Designing a minibinder against CheW

The starting design is a 64-residue minibinder modelled against the chemotaxis protein CheW from Oscillatoriales. It lays its third strand along an extended stretch of the target and sets its helix against the neighboring surface. All structures and binding outcomes described here come from computation, not experiment.

Target sequence: MLMLLFYVGKERYCVGAERVVEIIPMVALRKVAQAPEWVAGLFNYRGAIVPAIDLCCLLQSRPCVSALSTRMIVVNYWDEVGGSEQLFALIAERVTETLSREAMADMSMAMSLDNPPYLGEIVTDVQGMIQILRVEELGRIYRGKYLLPKGE

Starting binder: MKLTLTDYDDAYEVDVEAYSKRRGRVERLRLRFKKSAISRNPRERRKLINLAFEWAIRRIRRAQ

A model of the two together, with the target as the first chain:
């Protein structure tokens, strides 16, 4: 199983590569009124209107830096309610490589804090810690709170 | 903030504790590595342990 590795600040994250549609440069985003900070906006992706999530806002309470290395990771999400695939983009500060999930060592983590459902397992390689993100859970949290109106 | 490293026979455990005024309690994060799953080189082990402490400190501070 391949994982796409990327950075938010100094921290490494990954998602299942099977969820990744494309990695593109930053594009202009249309703001969504009354959406939380981590909803960066909407953009036209090949004719579809797609929301973008700022992972720096979501994970570190700051916007991603405006740099050439900042990318949009277009991912798919199965919308159980509508019975369709939906697209959204993840904004991250550096996208690096794909790694085999099997080459990563699992570690057990115990916290007294509630972990948001989109934070998956933590794994390690020789460079340190990697936080797995659950794309499905990101889609559910966005859909549950900031659902785009049907046919809009 | 209290930082503890425990060296078990088969694992290391990195433990970070901090009092959260917002939650009125001690928050704790523990990371456990099996020794069989990491490098046997002592310098590389120390480096990974240090990275784990730094990561855990950042995570617990963001939760406060």
């Amino acid at each position: 199983m391949l994982m796409l590795l990327f950075y938010v600040g100094k921290e490494r994250y990954c998602v299942g590569a099977e969820r990744v549609v494309e990695i593109i440069p930053m594009v202009a985003l249309r703001k969504v009124a009354q959406a939380p900070e981590w909803v960066a906006g909407l953009f036209n992706y090949r004719g579809a209107i797609v929301p973008a999530i700022d992972l720096c806002c979501l994970l570190q309470s700051r916007p991603c830096v405006s740099a050439l290395s900042t990318r949009m990771i277009v991912v798919n999400y199965w919308d159980e309610v509508g019975g369709s695939e939906q697209l959204f983009a993840l904004i991250a500060e550096r996208v690096t490589e794909t790694l085999s999930r099997e080459a990563m060592a699992d570690m057990s983590m115990a916290m007294s804090l509630d972990n948001p459902p989109y934070l998956g397992e933590i794994v390690t390689d020789v460079q340190g810690m990697i936080q797995i993100l659950r794309v499905e859970e990101l889609g559910r949290i966005y859909r549950g709170k900031y659902l785009l109106p049907k046919g809009e | 903030m209290k930082l503890t490293l425990t060296d078990y026979d088969d694992a290391y455990e990195v433990d970070v504790e901090a009092y959260s005024k917002r939650r009125g309690r001690v928050e704790r994060l523990r990371l456990r590595f099996k020794k069989s799953a990491i490098s046997r080189n002592p310098r590389e082990r120390r480096k990974l342990i240090n990275l784990a402490f730094e990561w855990a400190i950042r995570r617990i501070r963001r939760a406060q």

The binder's Arg28, Arg30 and Arg32 pair backbone to backbone with the target's Ser112, Ala110 and Ser108. Between them, Leu29 and Leu31 meet target methionines. On the binder's helix, Trp55 rests against the target's Met109, Ile122 and Met129, Arg58 and Arg62 form salt bridges with its Glu11, and Arg59 hydrogen bonds to its Gln131. Each trial makes substitutions in the running best binder, initially this one.

What happens with arginine 25 to methionine, valine 26 to phenylalanine and alanine 52 to glutamate? The variant ranks far lower, and no reliable pose emerges. The two strand residues originally just graze the target's Ser112, and the helix's Ala52 grazes its Met129. A charge near that greasy methionine may be costly, though the three changes cannot be separated.

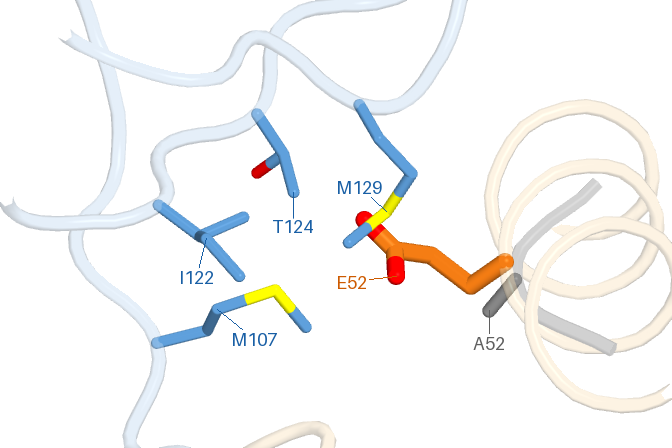
Alanine 52 to glutamate, laid onto the earlier pose near the target's Met107, Ile122, Thr124 and Met129, with the old side chain gray, the new one orange and target residues blue. Throughout, dashed lines are the polar contacts of just the one model drawn; only those that persist from model to model count as bonds in the text.

How do arginine 28 to tyrosine, leucine 29 to phenylalanine and phenylalanine 33 to isoleucine fare? They underperform in silico. Tyr28 keeps the strand pairing and adds contact with the target's Ala110, Met111 and Ser112, while Ile33 still meets its Met107. Phe29, however, trades the target's Met109 for Leu113, suggesting that the ring fits less well than leucine.

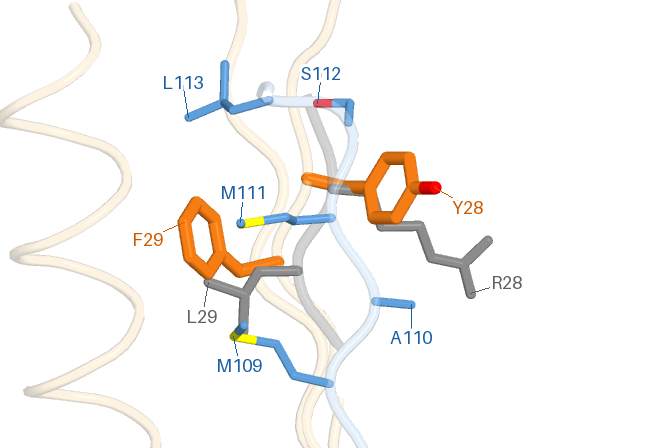
Arginine 28 to tyrosine and leucine 29 to phenylalanine, with target residues Met109 through Leu113.

What about arginine 23 to isoleucine, arginine 28 to tryptophan and arginine 59 to leucine? The calculation disfavors the set. Trp28 spreads over the target's Ala110 through Ser112, but loop residue 23 loses its faint touch on the target's Leu113, and Leu59 cannot hydrogen bond to Gln131. The binder's Arg62 also leaves Glu11 and Gln60, so losses along the helix may outweigh the added packing.

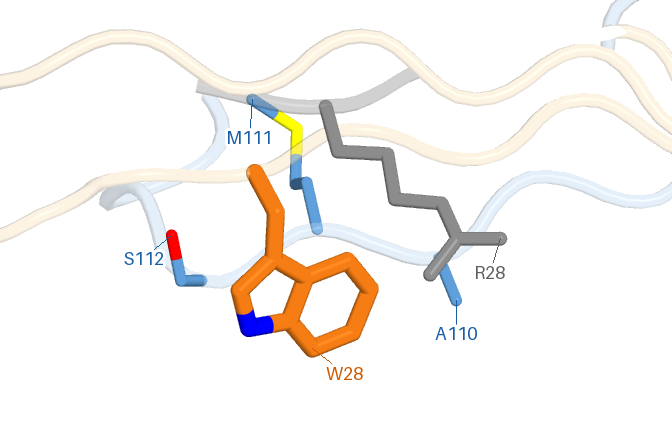
Arginine 28 to tryptophan, beside the target's Ala110, Met111 and Ser112.

Where do arginine 28 to isoleucine, phenylalanine 33 to tyrosine and arginine 59 to histidine lead? The variant scores far below the running best and cannot be placed with confidence. These positions previously engage the target's Ser112, Met107 and Gln131, respectively, and without a pose the cause stays open.

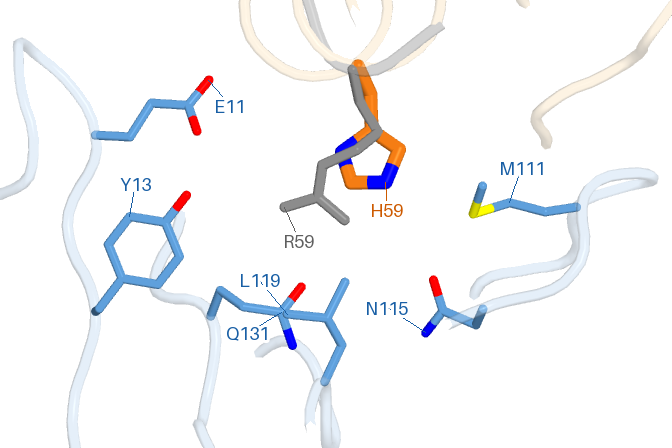
Arginine 59 to histidine, laid onto the earlier pose near the target's Glu11, Tyr13, Leu119 and Gln131.

What comes of glutamate 27 to glutamine with arginine 28 to tryptophan? The pair is predicted to strengthen binding and becomes the running best. Gln27 stays against the target's Leu113 but gives up a hydrogen bond to Ser112, and the binder's Arg59 loses its bond to Gln131. Trp28 preserves the backbone pairing while covering the target's Ala110 through Ser112. That broad ring and the removal of a charge beside Leu113 could both help.

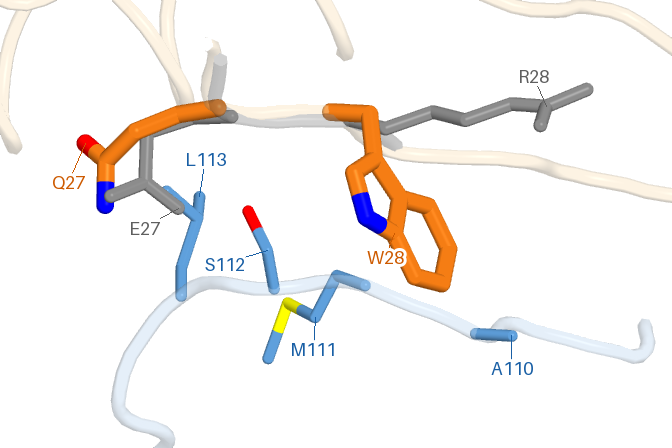
Arginine 28 to tryptophan and glutamate 27 to glutamine, with target residues Ala110 through Leu113.

How does the design respond to leucine 29 to tryptophan, arginine 30 to tryptophan and arginine 58 to asparagine? It ranks far lower, with no dependable pose. Leu29 had fitted against the target's Met109 and Met111, Arg30 had paired with Ala110, and Arg58 had bridged to Glu11. Crowding the strand and removing the helix charge are both plausible causes.

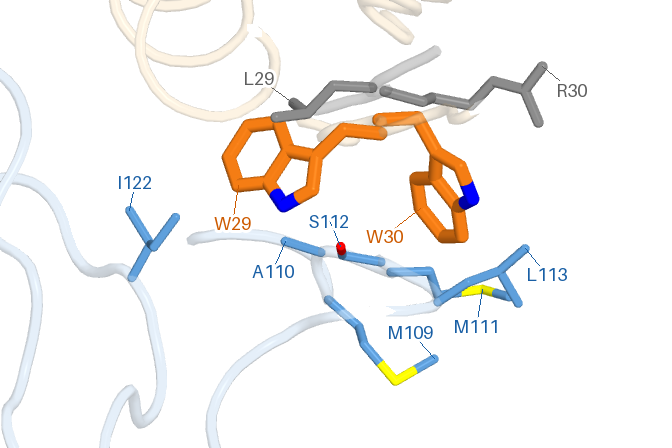
Leucine 29 to tryptophan and arginine 30 to tryptophan, near the target's Met109 through Leu113 and Ile122.

What follows from glutamine 27 to isoleucine, phenylalanine 33 to proline and leucine 51 to glutamine? This variant outperforms the running best in silico and replaces it. Ile27 offers the target's Leu113 a hydrophobic partner, and Pro33 retains the loop's contact with Met107. On the helix, Gln51 exchanges contact with the target's Gly128 for a hydrogen bond to the Gln127 backbone. Elsewhere, the binder's Arg23 settles against Leu113 as Ala63 withdraws, Trp55 reaches Glu11, and Arg59 regains Gln131. No single substitution can be credited.

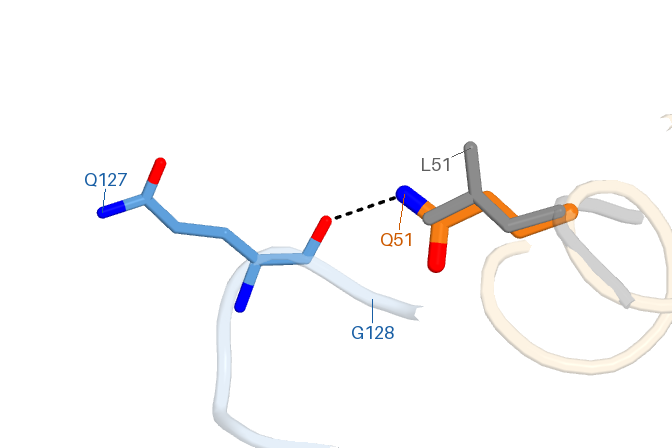
Leucine 51 to glutamine, beside the target's Gln127 and Gly128.

What is the effect of tryptophan 28 to leucine with glutamine 51 to leucine? The calculation strongly disfavors them and finds no trustworthy pose. The pair removes both the ring covering the target's Ala110 through Ser112 and the amide bonded to its Gln127 backbone, but this trial cannot say which change matters.

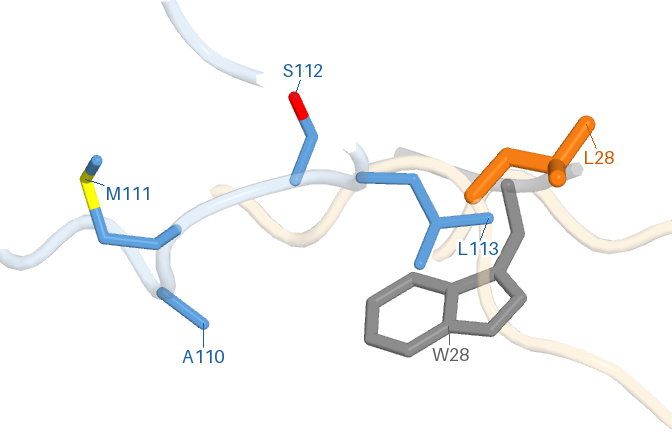
Tryptophan 28 to leucine, with target residues Ala110 through Leu113.

How do isoleucine 27 to valine and arginine 58 to histidine compare? They score far below the running best. Val27 still meets the target's Leu113, but His58, shorter than arginine and mostly neutral, only brushes Glu11. The binder's Arg62 loses its salt bridge too, while Arg59 leaves Gln131 and Leu31 leaves Met129. The helix appears to have lost an electrostatic anchor.

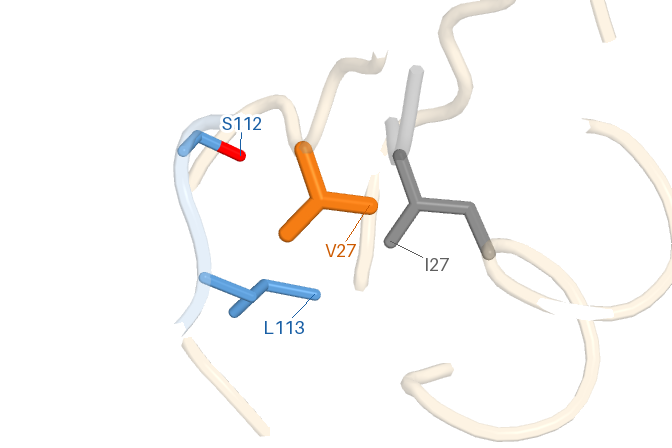
Isoleucine 27 to valine, beside the target's Ser112 and Leu113.

What do arginine 25 to leucine, arginine 62 to lysine and alanine 63 to proline do? They rank far lower, leaving the binder's placement uncertain. Arg25 and Ala63 had only skimmed the target around Leu113, whereas Arg62 had engaged its Glu11 and Gln60. Lysine keeps the charge with less reach, and proline may distort the helix end.

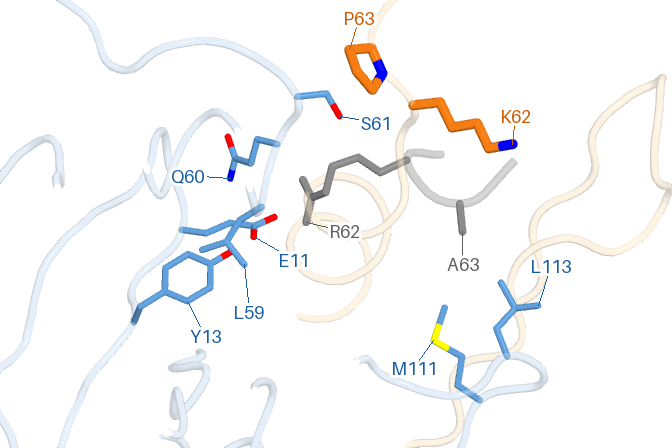
Arginine 62 to lysine and alanine 63 to proline, laid onto the earlier pose near the target's Glu11, Gln60, Met111 and Leu113.

What about isoleucine 27 to valine, arginine 32 to tyrosine and arginine 59 to glutamate? The set is predicted to weaken binding greatly. Val27 keeps the target's Leu113, and Tyr32 adds side-chain contact to its backbone bond with Ser108. But Glu59 loses Gln131, and the binder's Leu29 and Leu31 part from Met109 and Met129. The binder's Glu54 also ends up near the target's Glu11, suggesting a shifted helix that brings like charges together.

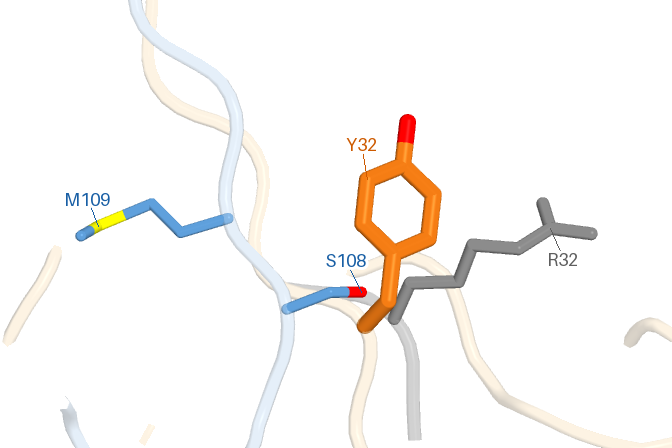
Arginine 32 to tyrosine, beside the target's Ser108 and Met109.

How does tryptophan 28 to threonine fare with glutamine 51 to leucine? The variant ranks about level with the running best, which stays in place. Thr28 keeps the backbone bonds to the target's Ser112 without the ring's packing, and Leu51 returns from Gln127 to Gly128. Neither tryptophan nor glutamine is therefore indispensable. This design differs from the earlier double-leucine variant only at position 28, so the calculation much prefers threonine to leucine there, perhaps because it suits an exposed strand better.

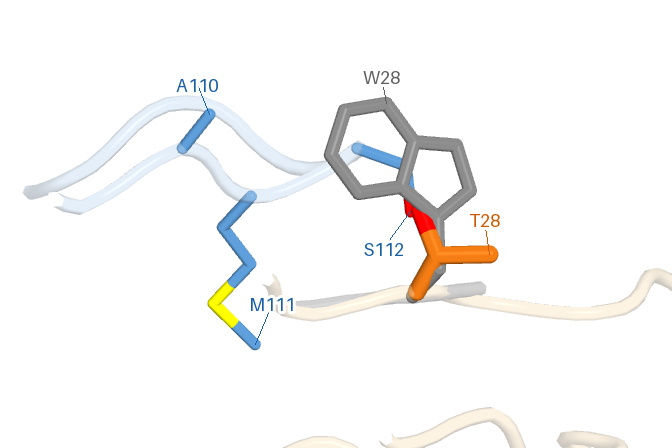
Tryptophan 28 to threonine, beside the target's Ala110, Met111 and Ser112.

What happens with arginine 25 to glutamate and leucine 29 to glutamate? They underperform badly in silico. Glu25 makes no lasting contact, and Glu29 keeps the target's Met111 but loses Met109. The binder's Leu31 also leaves Met129, and Arg62 loses its bridge to Glu11. A carboxylate among methionines probably sheds water without finding a polar partner in return.

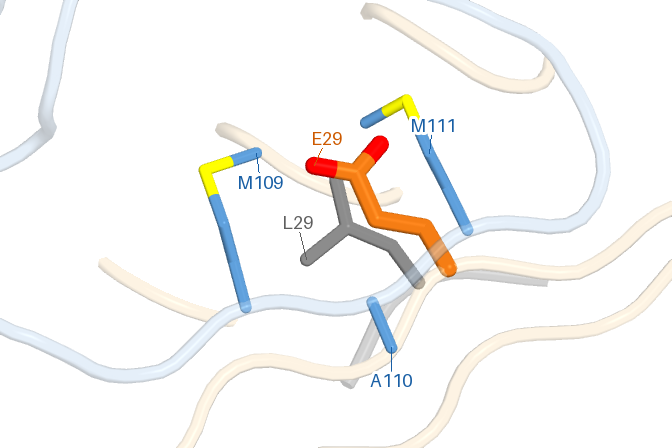
Leucine 29 to glutamate, beside the target's Met109, Ala110 and Met111.

Where do arginine 23 to isoleucine, arginine 25 to phenylalanine and leucine 48 to tyrosine leave the design? It scores below the running best. Ile23 holds on to the target's Leu113, while Phe25 finds no stable partner. On the helix, Leu48 only grazed the target's Thr124, whereas Tyr48 hydrogen bonds to it and also lies against Met107 and Met129. The binder's Gln51 loses its bond to Gln127, but overall the contacts do not explain the drop.

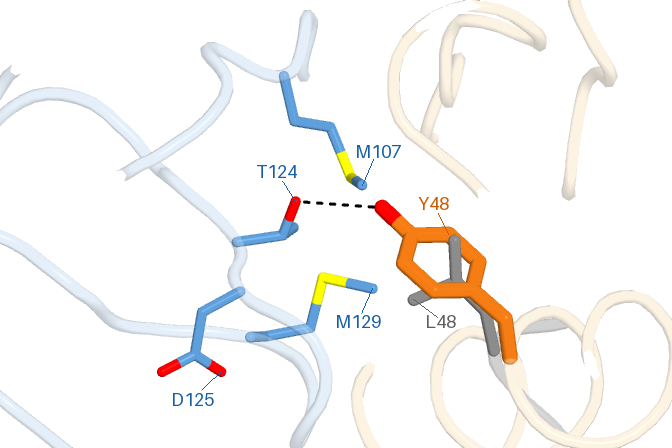
Leucine 48 to tyrosine, among the target's Met107, Thr124, Asp125 and Met129.

What results from leucine 29 to phenylalanine with arginine 59 to glutamine? The pair ranks far lower. Phe29 again misses the target's Met109, retaining only Met111, and Gln59 exchanges the bond to Gln131 for glancing contact with Asn115, Pro116 and Leu119. The binder's Leu31 loses Met129, and Gln51 switches from the Gln127 backbone to that of Met129, suggesting that the binder sits differently.

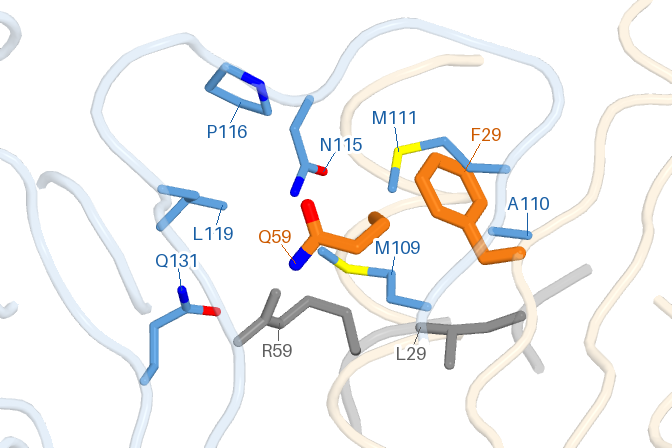
Leucine 29 to phenylalanine and arginine 59 to glutamine, with the target's Met109, Met111, Asn115, Pro116, Leu119 and Gln131.

How do arginine 30 to lysine, arginine 58 to phenylalanine and arginine 62 to tyrosine perform? The calculation heavily disfavors them. Lys30 preserves the backbone bond to the target's Ala110, but both salt bridges to Glu11 vanish. Phe58 leans on the target's Leu59 and Gln60, and Tyr62 hardly reaches its Leu58 and Ser61. Aromatic contact seems a poor replacement for charge pairing here.

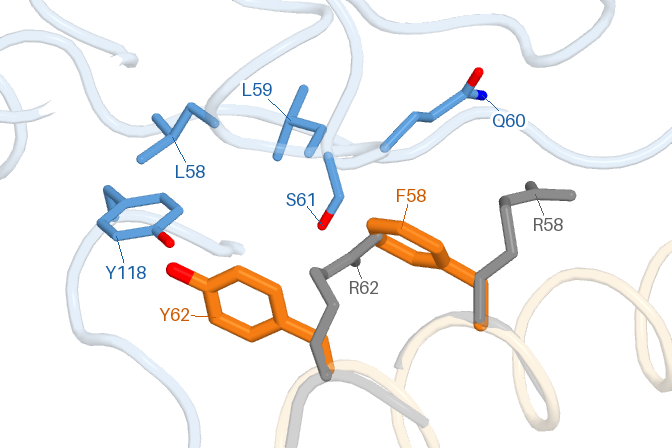
Arginine 62 to tyrosine and arginine 58 to phenylalanine, with the old binder laid onto the new pose near the target's Leu58 through Ser61 and Tyr118.

What about tryptophan 28 to leucine, arginine 58 to glycine and arginine 62 to tyrosine? The variant scores far below the running best, without a credible pose. It removes both partners of the target's Glu11, puts flexible glycine in the helix, and repeats the leucine already disfavored opposite Ser112. Any of these could contribute.

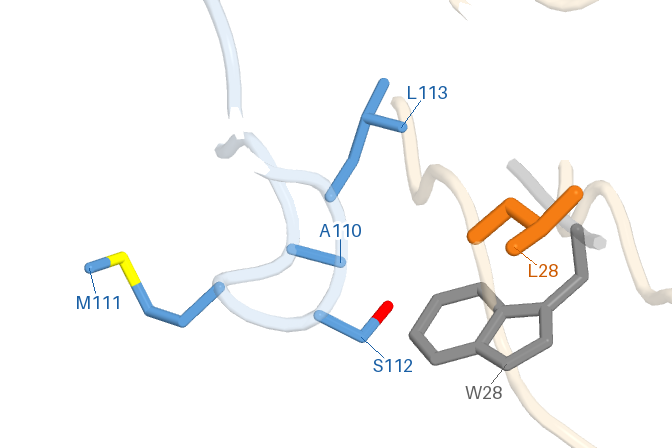
Tryptophan 28 to leucine, near the target's Ala110, Met111, Ser112 and Leu113.

What comes of isoleucine 27 to valine with arginine 62 to serine? The pair is predicted to weaken binding. Val27 still touches the target's Leu113, but short, neutral Ser62 gives up Glu11 and Gln60. The binder's Leu29 and Leu31 also lose Met109 and Met129. The missing salt bridge is a likely factor, although valine appears only in lower-ranking variants and may share responsibility.

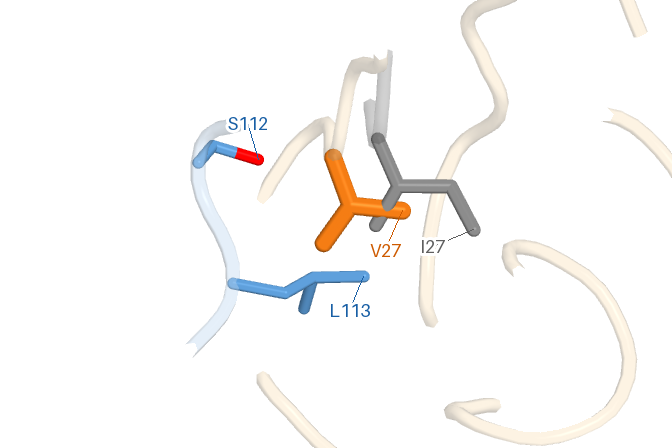
Isoleucine 27 to valine, near the target's Ser112 and Leu113.

The best design overall comes from the seventh trial. It carries Ile27, Trp28, Pro33 and Gln51, ranks far above the start, and has a confidently predicted interface.

Final binder: MKLTLTDYDDAYEVDVEAYSKRRGRVIWLRLRPKKSAISRNPRERRKLINQAFEWAIRRIRRAQ

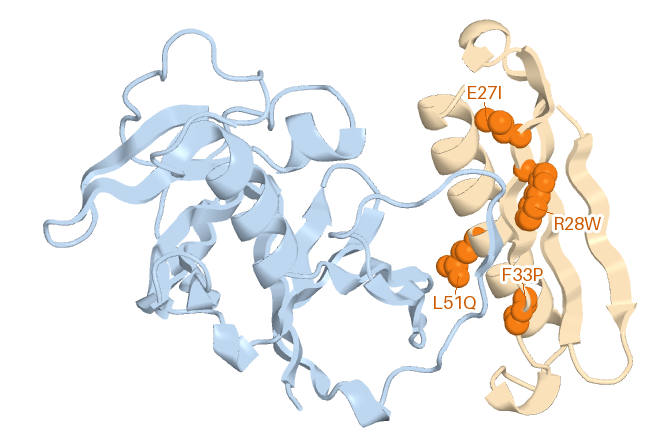
The whole final complex, with the target pale blue, the binder pale orange and side chains that differ from the start as orange spheres.

Against this target, the predictions favor a strand whose positions 28, 30 and 32 pair with the backbone of CheW's Ser112, Ala110 and Ser108. Binder leucines at 29 and 31, together with Trp55, cover the methionine-rich surface. Isoleucine at 27 suits the target's Leu113, proline at 33 fits beside its Met107, and glutamine at 51 reaches its backbone, though these three arrived together. Position 28 accommodates tryptophan, or threonine when tested with Leu51.

On the helix, the predictions favor arginines at 58 and 62 facing the target's Glu11, and another at 59 within reach of its Gln131. Every variant replacing one of these ranks lower, always alongside other changes. The calculations likewise argue against leucine at 28, aromatic or acidic residues at 29, and added contacts that come at the expense of the methionine packing or the salt bridges.